Biochemist: The target is a Streptomyces polyketide cyclase, with this sequence: MRLADGPHVECEIEISAEPKRVWELVSDISTSVRHSPELQEVEWLDGADGPAVGARFSGRNRNDVLGEWRTVSRIVEMVEQCSFRWEVVYGDRTSGEALAIWTYLLEPVAEGSGTRLRHGMRIGPARGPLHDFVEKYPEKEEQIIDGRLALLRTGIEATLAGVKAEAEA

The starting design is a 79-residue minibinder: MKFNEKEFDDLIDEFFDYLDKSPKAREEHKDLGIFGSIEILSMKLKDLSEEEREEAYKEFMKNLKKAIEILKKILEENE

Backbone model:
């Protein structure tokens, strides 16, 4: 896949729990902290005290290669028991295109006793450091993007499995 | 230590060279987060002051060398 194709990855899982229960978990950003291989901590910004459209949070991320780094995100969609979406943004920007877009989608199944949960990420549409890296190594574009998506898929699958286990406990 | 573009380019080329030598190293490599880590390191370097950049560069180069050693080990173990 190439950057011009709007690279994205989405996974799904079926959970034997009502959409209300699954929603309570996924709309709480600390759920991702418990299950993500990289995200270690989140902090609400600008006096926010929980998830709401327009609320911003910072994430402290870590892995054994990079050490620690921070991201800033803004919630852009929150429809109870249906969808939760946030954008990774650059600094204090309140407008413009996102560096990445994260999504949860919920759908009732089994007549409402279960939930189909989708979780995914789209790279861009804003130009970011990945674009600069690909431009330096254009012959490696597909390898770089496919490798990035494979890493994202691994984290998304771990998150979905963790949410399922937690919701069904 | 000031940013040395040649040293950076040489290490990145070496990293890709080891990835190209073994499809299995690429498969196992994604569990280490190395591609995402390279992207994030580039972002850290852009957001820092000049003084902070020198320290981040030292840390980035150390970690890139560590990633290359991990790839070398994977390749040797699969021979």
């Amino acid at each position: 896949m190439r950057l011009a194709d709007g690279p994205h990855v989405e996974c799904e899982i079926e959970i034997s729990a009502e959409p209300k229960r699954v929603w309570e978990l996924v709309s709480d950003i600390s759920t991702s902290v418990r299950h993500s291989p990289e995200l270690q901590e989140v902090e609400w910004l600008d006096g926010a005290d929980g998830p709401a459209v327009g609320a911003r949070f910072s994430g402290r991320n870590r892995n054994d290669v990079l050490g620690e780094w921070r991201t800033v995100s803004r919630i852009v969609e929150m429809v109870e028991q249906c969808s939760f979406r946030w954008e990774v943004v650059y600094g204090d920007r309140t407008s413009g295109e996102a560096l990445a877009i994260w999504t949860y989608l919920l759908e009732p199944v089994a007549e409402g006793s279960g939930t189909r949960l989708r979780h995914g990420m789209r790279i861009g549409p804003a130009r970011g450091p990945l674009h600069d890296f690909v431009e330096k190594y254009p012959e490696k574009e597909e390898q770089i993007i496919d490798g990035r998506l494979a890493l994202l898929r691994t984290g998304i699958e771990a998150t979905l499995a963790g949410v399922k286990a937690e919701a069904e406990a | 230590m000031k940013f040395n573009e040649k040293e950076f380019d040489d290490l990145i080329d070496e990293f890709f060279d080891y990835l190209d030598k073994s499809p299995k190293a690429r498969e196992e490599h994604k569990d280490l987060g190395i591609f995402g880590s390279i992207e994030i390191l580039s972002m850290k370097l852009k957001d820092l002051s000049e003084e902070e950049r020198e320290e981040a560069y030292k840390e980035f180069m150390k970690n890139l060398k560590k990633a290359i050693e991990i790839l070398k080990k994977i390749l040797e173990e699969n021979e």

How does it sit?

Structural biologist: The structures and binding outcomes here are all computer predictions, not measurements. The binder's first helix lays Ile12 and Phe16 against the target's Phe133 and Tyr137, while binder Asp9 and Asp20 form salt bridges with target Lys136 and Lys140. Further along, binder Ser37, Ile40 and Leu41 meet the target's loop residue Leu66, and binder Glu39 pairs with target Arg148.

Biochemist: True or false: Asp9→Met with Lys30→Met would cost the binder some binding.

Structural biologist: True, binding is predicted to fall. Asp9 pairs with target Lys136, and Lys30, in a binder loop, rests on target Ala150. Methionine cannot form a salt bridge, but the variant has no reliable placement, so neither edit can be singled out.

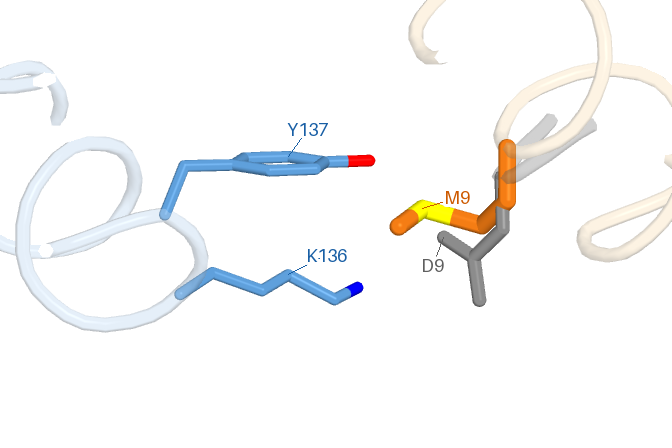
Asp9→Met near target Lys136 and Tyr137, with the old side chain gray, the new one orange and target residues blue. Dashes in these pictures mark polar contacts in a single prediction; only those that persist from model to model count as bonds in the text.

Biochemist: Is Asp47→Gln favourable or unfavourable?

Structural biologist: Favourable, by prediction. In the binder's fourth helix, Asp47 makes no lasting contact. Glutamine lies against target Arg70 and hydrogen-bonds to its backbone, and binder Lys46 gains a hydrogen bond to target Tyr90. The longer, neutral side chain probably reaches this strand better. This becomes the running best.

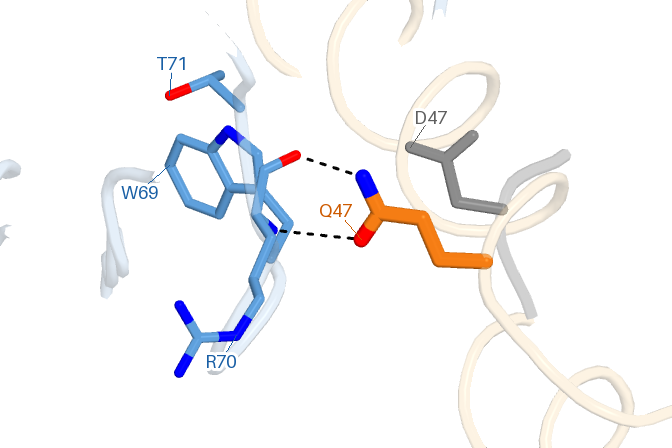
Asp47→Gln near target Trp69, Arg70 and Thr71, with the old binder laid onto the new pose.

Biochemist: Consider Phe35→Val with Leu41→Val. Does that raise, lower or preserve binding?

Structural biologist: It lowers predicted binding sharply. Phe35, in the third helix, touches target Phe133 and Ile144, while Leu41, in the fourth, touches target Leu66. Shortening both may leave gaps, though no dependable pose emerges to show it.

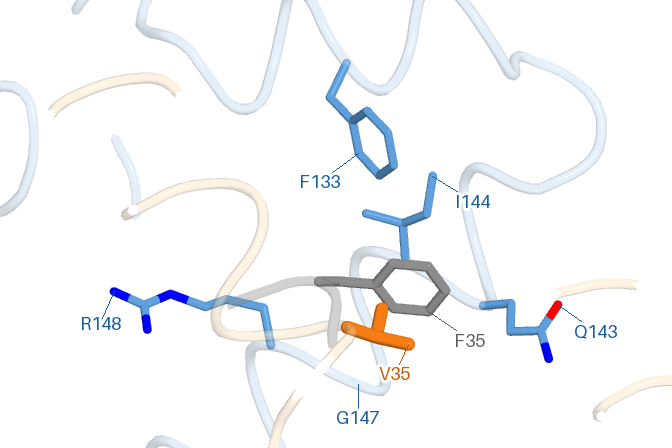
Phe35→Val near target Phe133, Gln143, Ile144, Gly147 and Arg148.

Biochemist: Should Phe8→Tyr with Asp20→Glu go into affinity maturation?

Structural biologist: Optional; predicted binding seems unaffected. In the first helix, Phe8 rests on target Phe133, which tyrosine only grazes, and Glu20 loses the salt bridge to target Lys140. Neither contact looks essential. The running best stays.

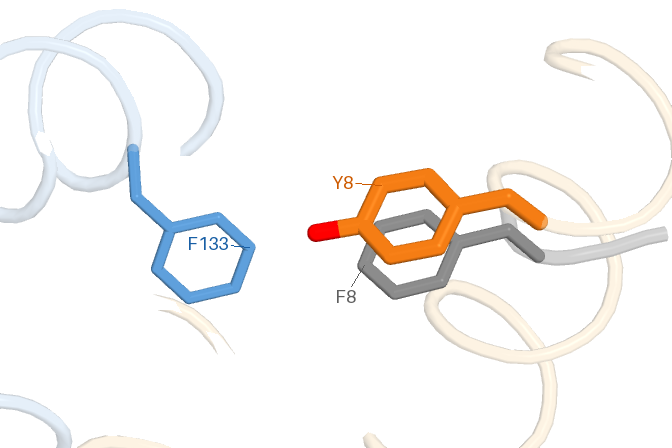
Phe8→Tyr beside target Phe133.

Biochemist: Is binding diminished with Asp20→His and Phe35→Met?

Structural biologist: Yes, the prediction is weaker. His20 gives up the bridge to target Lys140, which binder Asp13 takes over. Met35 touches target Gly147 instead of Phe133 and Ile144, and binder Phe16 leaves target Tyr137. Since Glu20 also loses that bridge in a neutral variant, I suspect the lost aromatic packing.

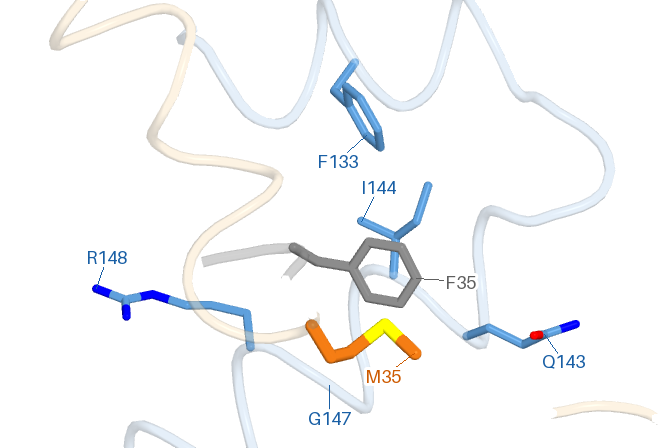
Phe35→Met near target Phe133, Gln143, Ile144, Gly147 and Arg148.

Biochemist: True or false: Ile38→Leu with Leu41→Ile would cost some binding.

Structural biologist: True, and the predicted loss is large. Ile38, in the third helix, sits on target Phe133, and Leu41 on target Leu66. The variant cannot be placed with confidence. Both edits keep size and hydrophobicity, so branching may matter at one or both sites.

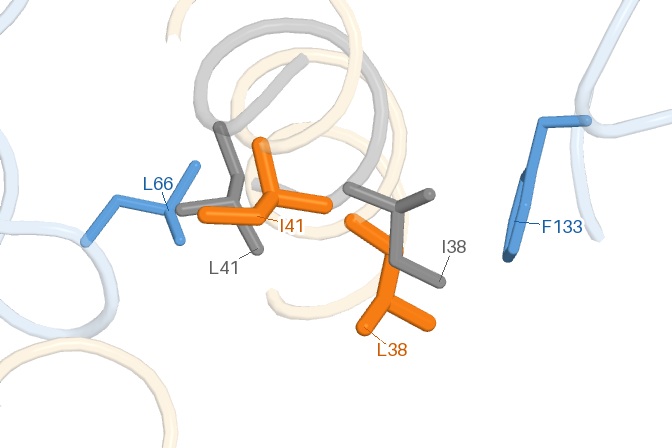
Ile38→Leu and Leu41→Ile beside target Phe133 and Leu66.

Biochemist: Is Leu41→Ser alone favourable or unfavourable?

Structural biologist: Strongly unfavourable in the prediction, with no trustworthy pose. A small polar side chain presumably cannot replace leucine against target Leu66. This isolates position 41, and suggests it may contribute to the losses with valine and isoleucine too.

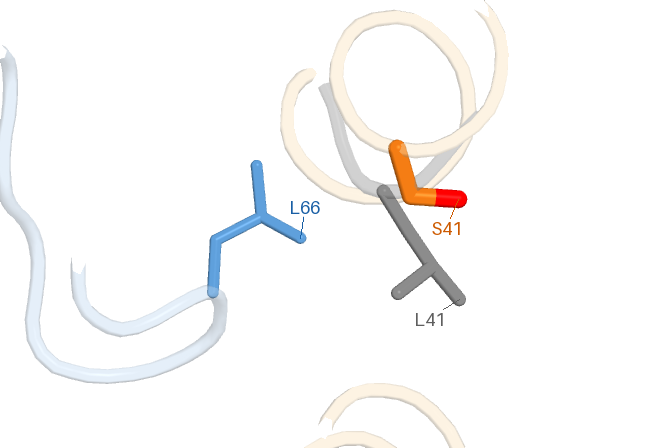
Leu41→Ser beside target Leu66.

Biochemist: Consider Ser37→Val with Ile40→Tyr. What happens to binding?

Structural biologist: It is predicted to hold. Ser37, in the third helix, only brushes target Val65 and Leu66, whereas valine settles against both. In the following loop, Tyr40 keeps target Trp69 but trades Leu66 for Thr71. Binder Ser42 and Met43 also reach target Tyr90. The added contacts bring no net gain, so neither edit is kept.

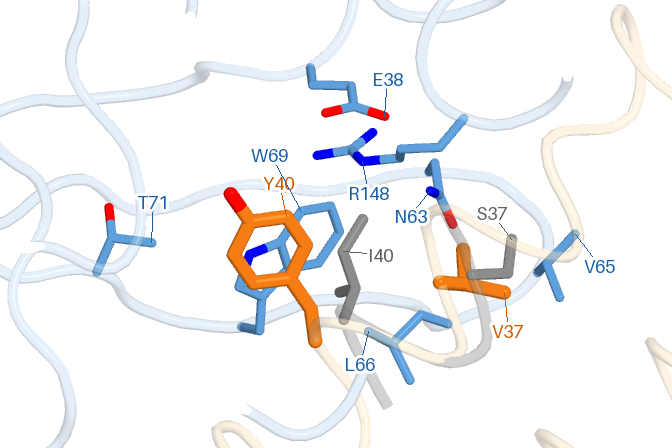
Ile40→Tyr and Ser37→Val near target Asn63, Val65, Leu66, Trp69 and Thr71.

Biochemist: Should Asp9→Ser with Glu59→Asp go into affinity maturation?

Structural biologist: No; the pair seems to undermine predicted binding. Ser9 reduces the salt bridge with target Lys136 to a hydrogen bond. Position 59, in the fifth helix, skims target Val65 either way, so the missing charge is the likelier cause.

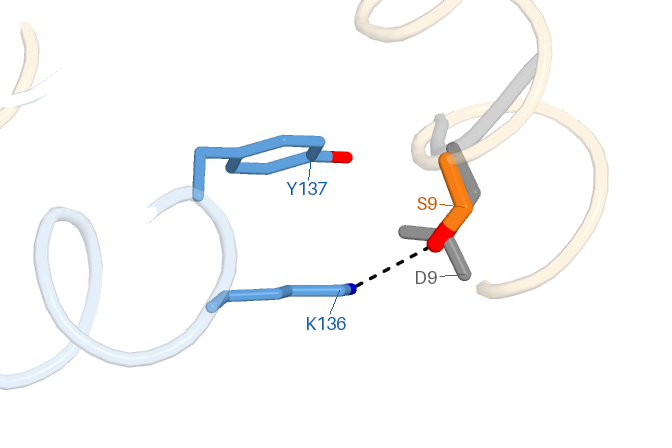
Asp9→Ser near target Lys136 and Tyr137.

Biochemist: Is binding diminished in the Phe16→Ile variant?

Structural biologist: Yes, in the model. Phenylalanine spans target Phe133, Tyr137, Lys140 and Ile144, while isoleucine keeps only Tyr137 and Lys140. Binder Gln47 also loses its packing against target Arg70, and new contacts elsewhere do not compensate. This broad patch seems to suit a ring.

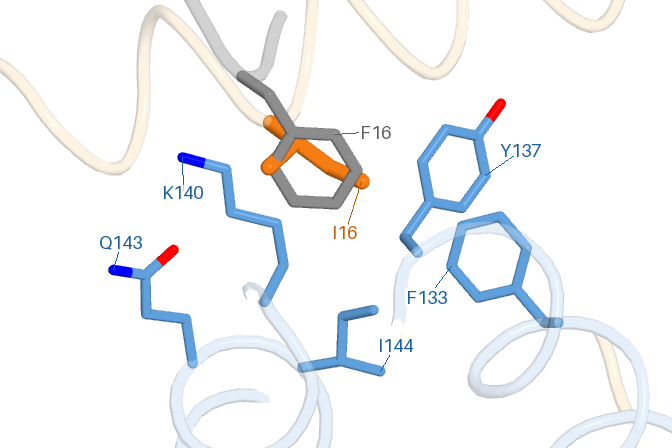
Phe16→Ile near target Phe133, Tyr137, Lys140, Gln143 and Ile144.

Biochemist: True or false: Ile12→Tyr with Gln47→Ile would cost some binding.

Structural biologist: True; the computed drop is steep. Tyrosine may crowd the spot where Ile12 meets target Phe133 and Tyr137, and isoleucine's side chain cannot copy Gln47's hydrogen bond to target Arg70. Without a credible pose, both remain guesses.

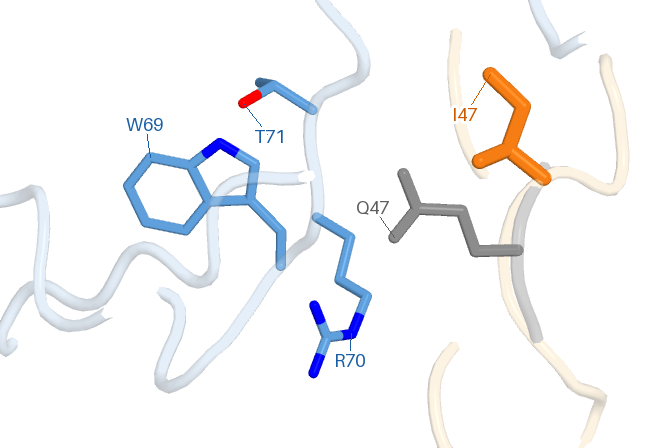
Gln47→Ile near target Trp69, Arg70 and Thr71, with the variant laid onto the earlier design's pose.

Biochemist: Is Asp20→Trp with Glu39→Tyr favourable or unfavourable?

Structural biologist: It is predicted to be very unfavourable. Bulky rings replace the acids paired with target Lys140 and Arg148. The model finds no convincing placement, so I cannot separate added bulk from lost charge, or one site from the other.

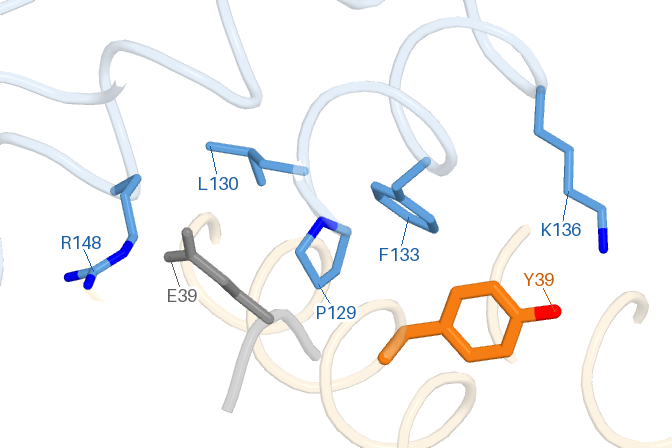
Glu39→Tyr near target Pro129, Leu130, Phe133, Lys136 and Arg148, with the variant laid onto the earlier design's pose.

Biochemist: Consider Asp9→Trp. Does it raise, lower or preserve binding?

Structural biologist: It lowers modelled binding. Tryptophan lies against target Phe133, Lys136 and Tyr137 but forfeits the salt bridge to Lys136. As a lone edit, it suggests that charge is worth more here than extra surface.

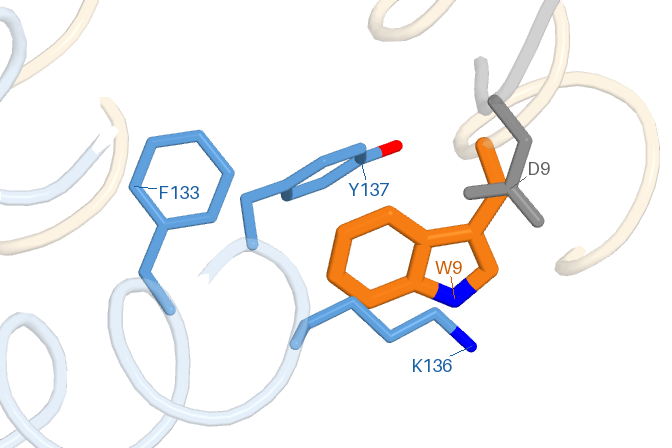
Asp9→Trp near target Phe133, Lys136 and Tyr137.

Biochemist: Should Glu39→Pro with Asn63→Lys go into affinity maturation?

Structural biologist: Yes; the pair seems to boost predicted binding greatly. Pro39 abandons the bridge to target Arg148 and nestles against Leu130, Phe133 and Ile144, a hydrophobic patch that plausibly suits its compact ring. Lys63, in the fifth helix, keeps asparagine's packing and backbone bond with target Val65 and adds a hydrogen bond to the backbone of Asp64. Binder Asp9 also gains a hydrogen bond to target Tyr137, while Phe16 leaves that residue and Phe35 leaves target Phe133. The credit cannot be divided, and both edits enter the running best.

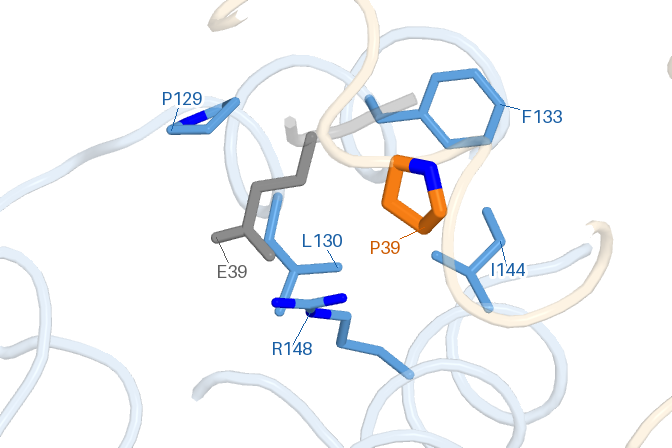
Glu39→Pro near target Pro129, Leu130, Phe133, Ile144 and Arg148.

Biochemist: Is binding diminished with Asp9→Val and Lys63→Ala?

Structural biologist: Yes, severely, by prediction. Val9 loses the bridge to target Lys136 and the hydrogen bond to Tyr137. Ala63 still touches target Val65 but bonds to neither its backbone nor Asp64's. Losing polar anchors on two separate patches probably explains the drop.

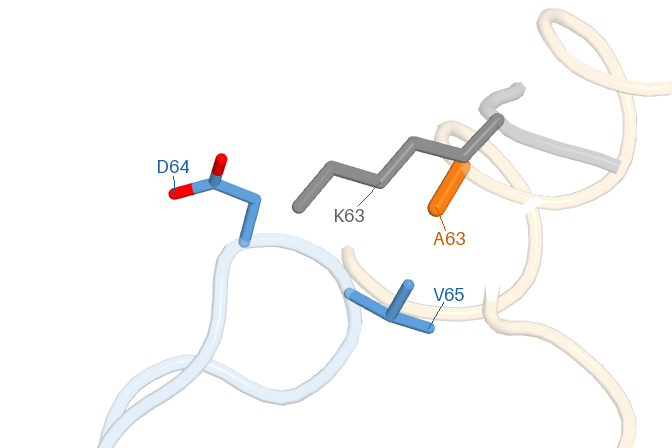
Lys63→Ala beside target Asp64 and Val65.

Biochemist: True or false: Phe16→Tyr with His29→Tyr would cost some binding.

Structural biologist: False; predicted binding improves. Tyr16 keeps phenylalanine's contacts with target Lys140, Gln143 and Ile144, and its backbone gains a hydrogen bond to Gln143. Loop position 29 has no stable target contact before or after. Binder Leu32, Phe35 and Pro39 gain contacts with target Ala150, Asp146 and Arg148 respectively, hinting at a shift in seating that either edit could cause. Both join the running best.

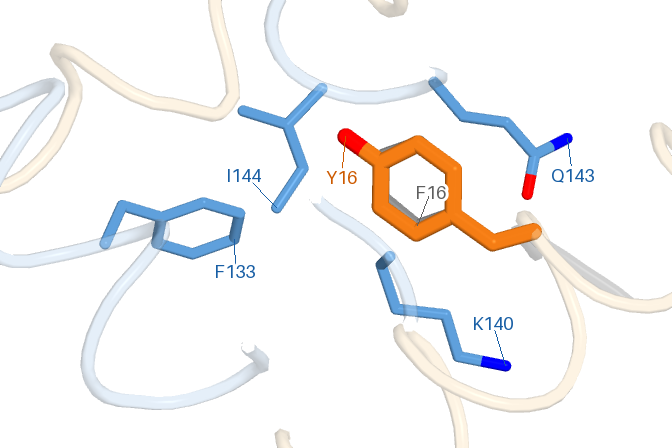
Phe16→Tyr near target Phe133, Lys140, Gln143 and Ile144.

Biochemist: Is Tyr16→Phe with Ile40→Pro favourable or unfavourable?

Structural biologist: Markedly unfavourable, as modelled. Phe16 keeps the packing but loses the hydrogen bond to target Gln143. Pro40 holds target Leu66 and Arg148 while trading Pro129 for Trp69. Binder Ile12 leaves target Phe133, and binder Arg26 loses its bridge to target Asp146. A second consecutive proline may distort the loop, though the edits are not separated.

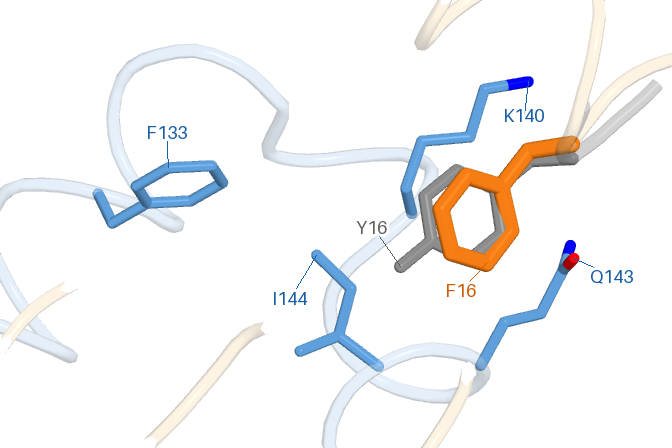
Tyr16→Phe near target Phe133, Lys140, Gln143 and Ile144.

Biochemist: Consider Leu19→Ile. What happens to binding?

Structural biologist: The prediction is about unchanged, and the edit is not kept. Leu19, in the first helix, only grazes target Gln143, and isoleucine makes no lasting contact. Tyr16's hydrogen bond to Gln143 also disappears, so that bond is probably not decisive.

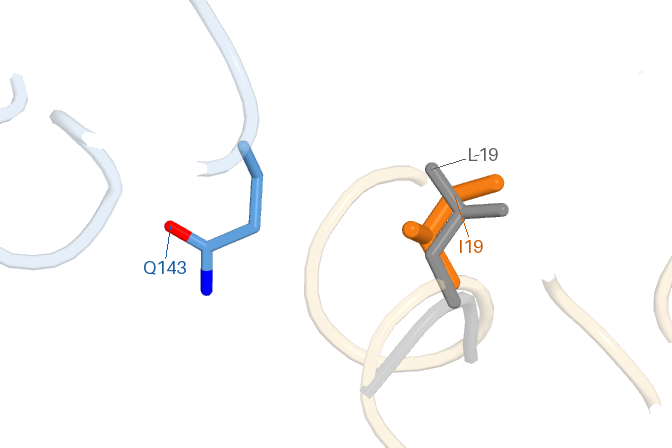
Leu19→Ile beside target Gln143.

Biochemist: Which design is best overall?

Structural biologist: The one carrying Phe16→Tyr, His29→Tyr, Glu39→Pro, Asp47→Gln and Asn63→Lys. It is predicted to bind far better than the start, with a confidently modelled interface: MKFNEKEFDDLIDEFYDYLDKSPKAREEYKDLGIFGSIPILSMKLKQLSEEEREEAYKEFMKKLKKAIEILKKILEENE

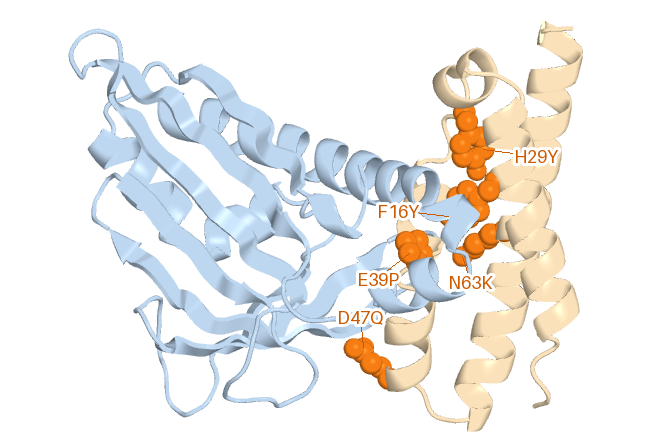
The whole final complex, with the target pale blue, the binder pale orange and side chains that differ from the start as orange spheres.

Biochemist: So what does this target want from a binder?

Structural biologist: Along the target's helical face, the predictions favour an acid at binder position 9 for Lys136 and an aromatic ring at 16 against Lys140, Gln143 and Ile144. They favour keeping Ile12 and Ile38 on target Phe133 and Phe35 near target Gly147, with proline at 39 beside target Leu130, though these are only changed in pairs.

On the target's loop and strand, they favour leucine at binder position 41 against Leu66, glutamine at 47 for the backbone of Arg70, and, with less certainty, lysine at 63 for the backbone of Asp64 and Val65. Positions 8, 19 and 37 tolerate the modest changes tried.

The predictions argue against removing the charge at 9, replacing the ring at 16 with isoleucine or making 41 small and polar, and more tentatively against proline at 40. They reward a well-matched side chain more reliably than a larger contact surface.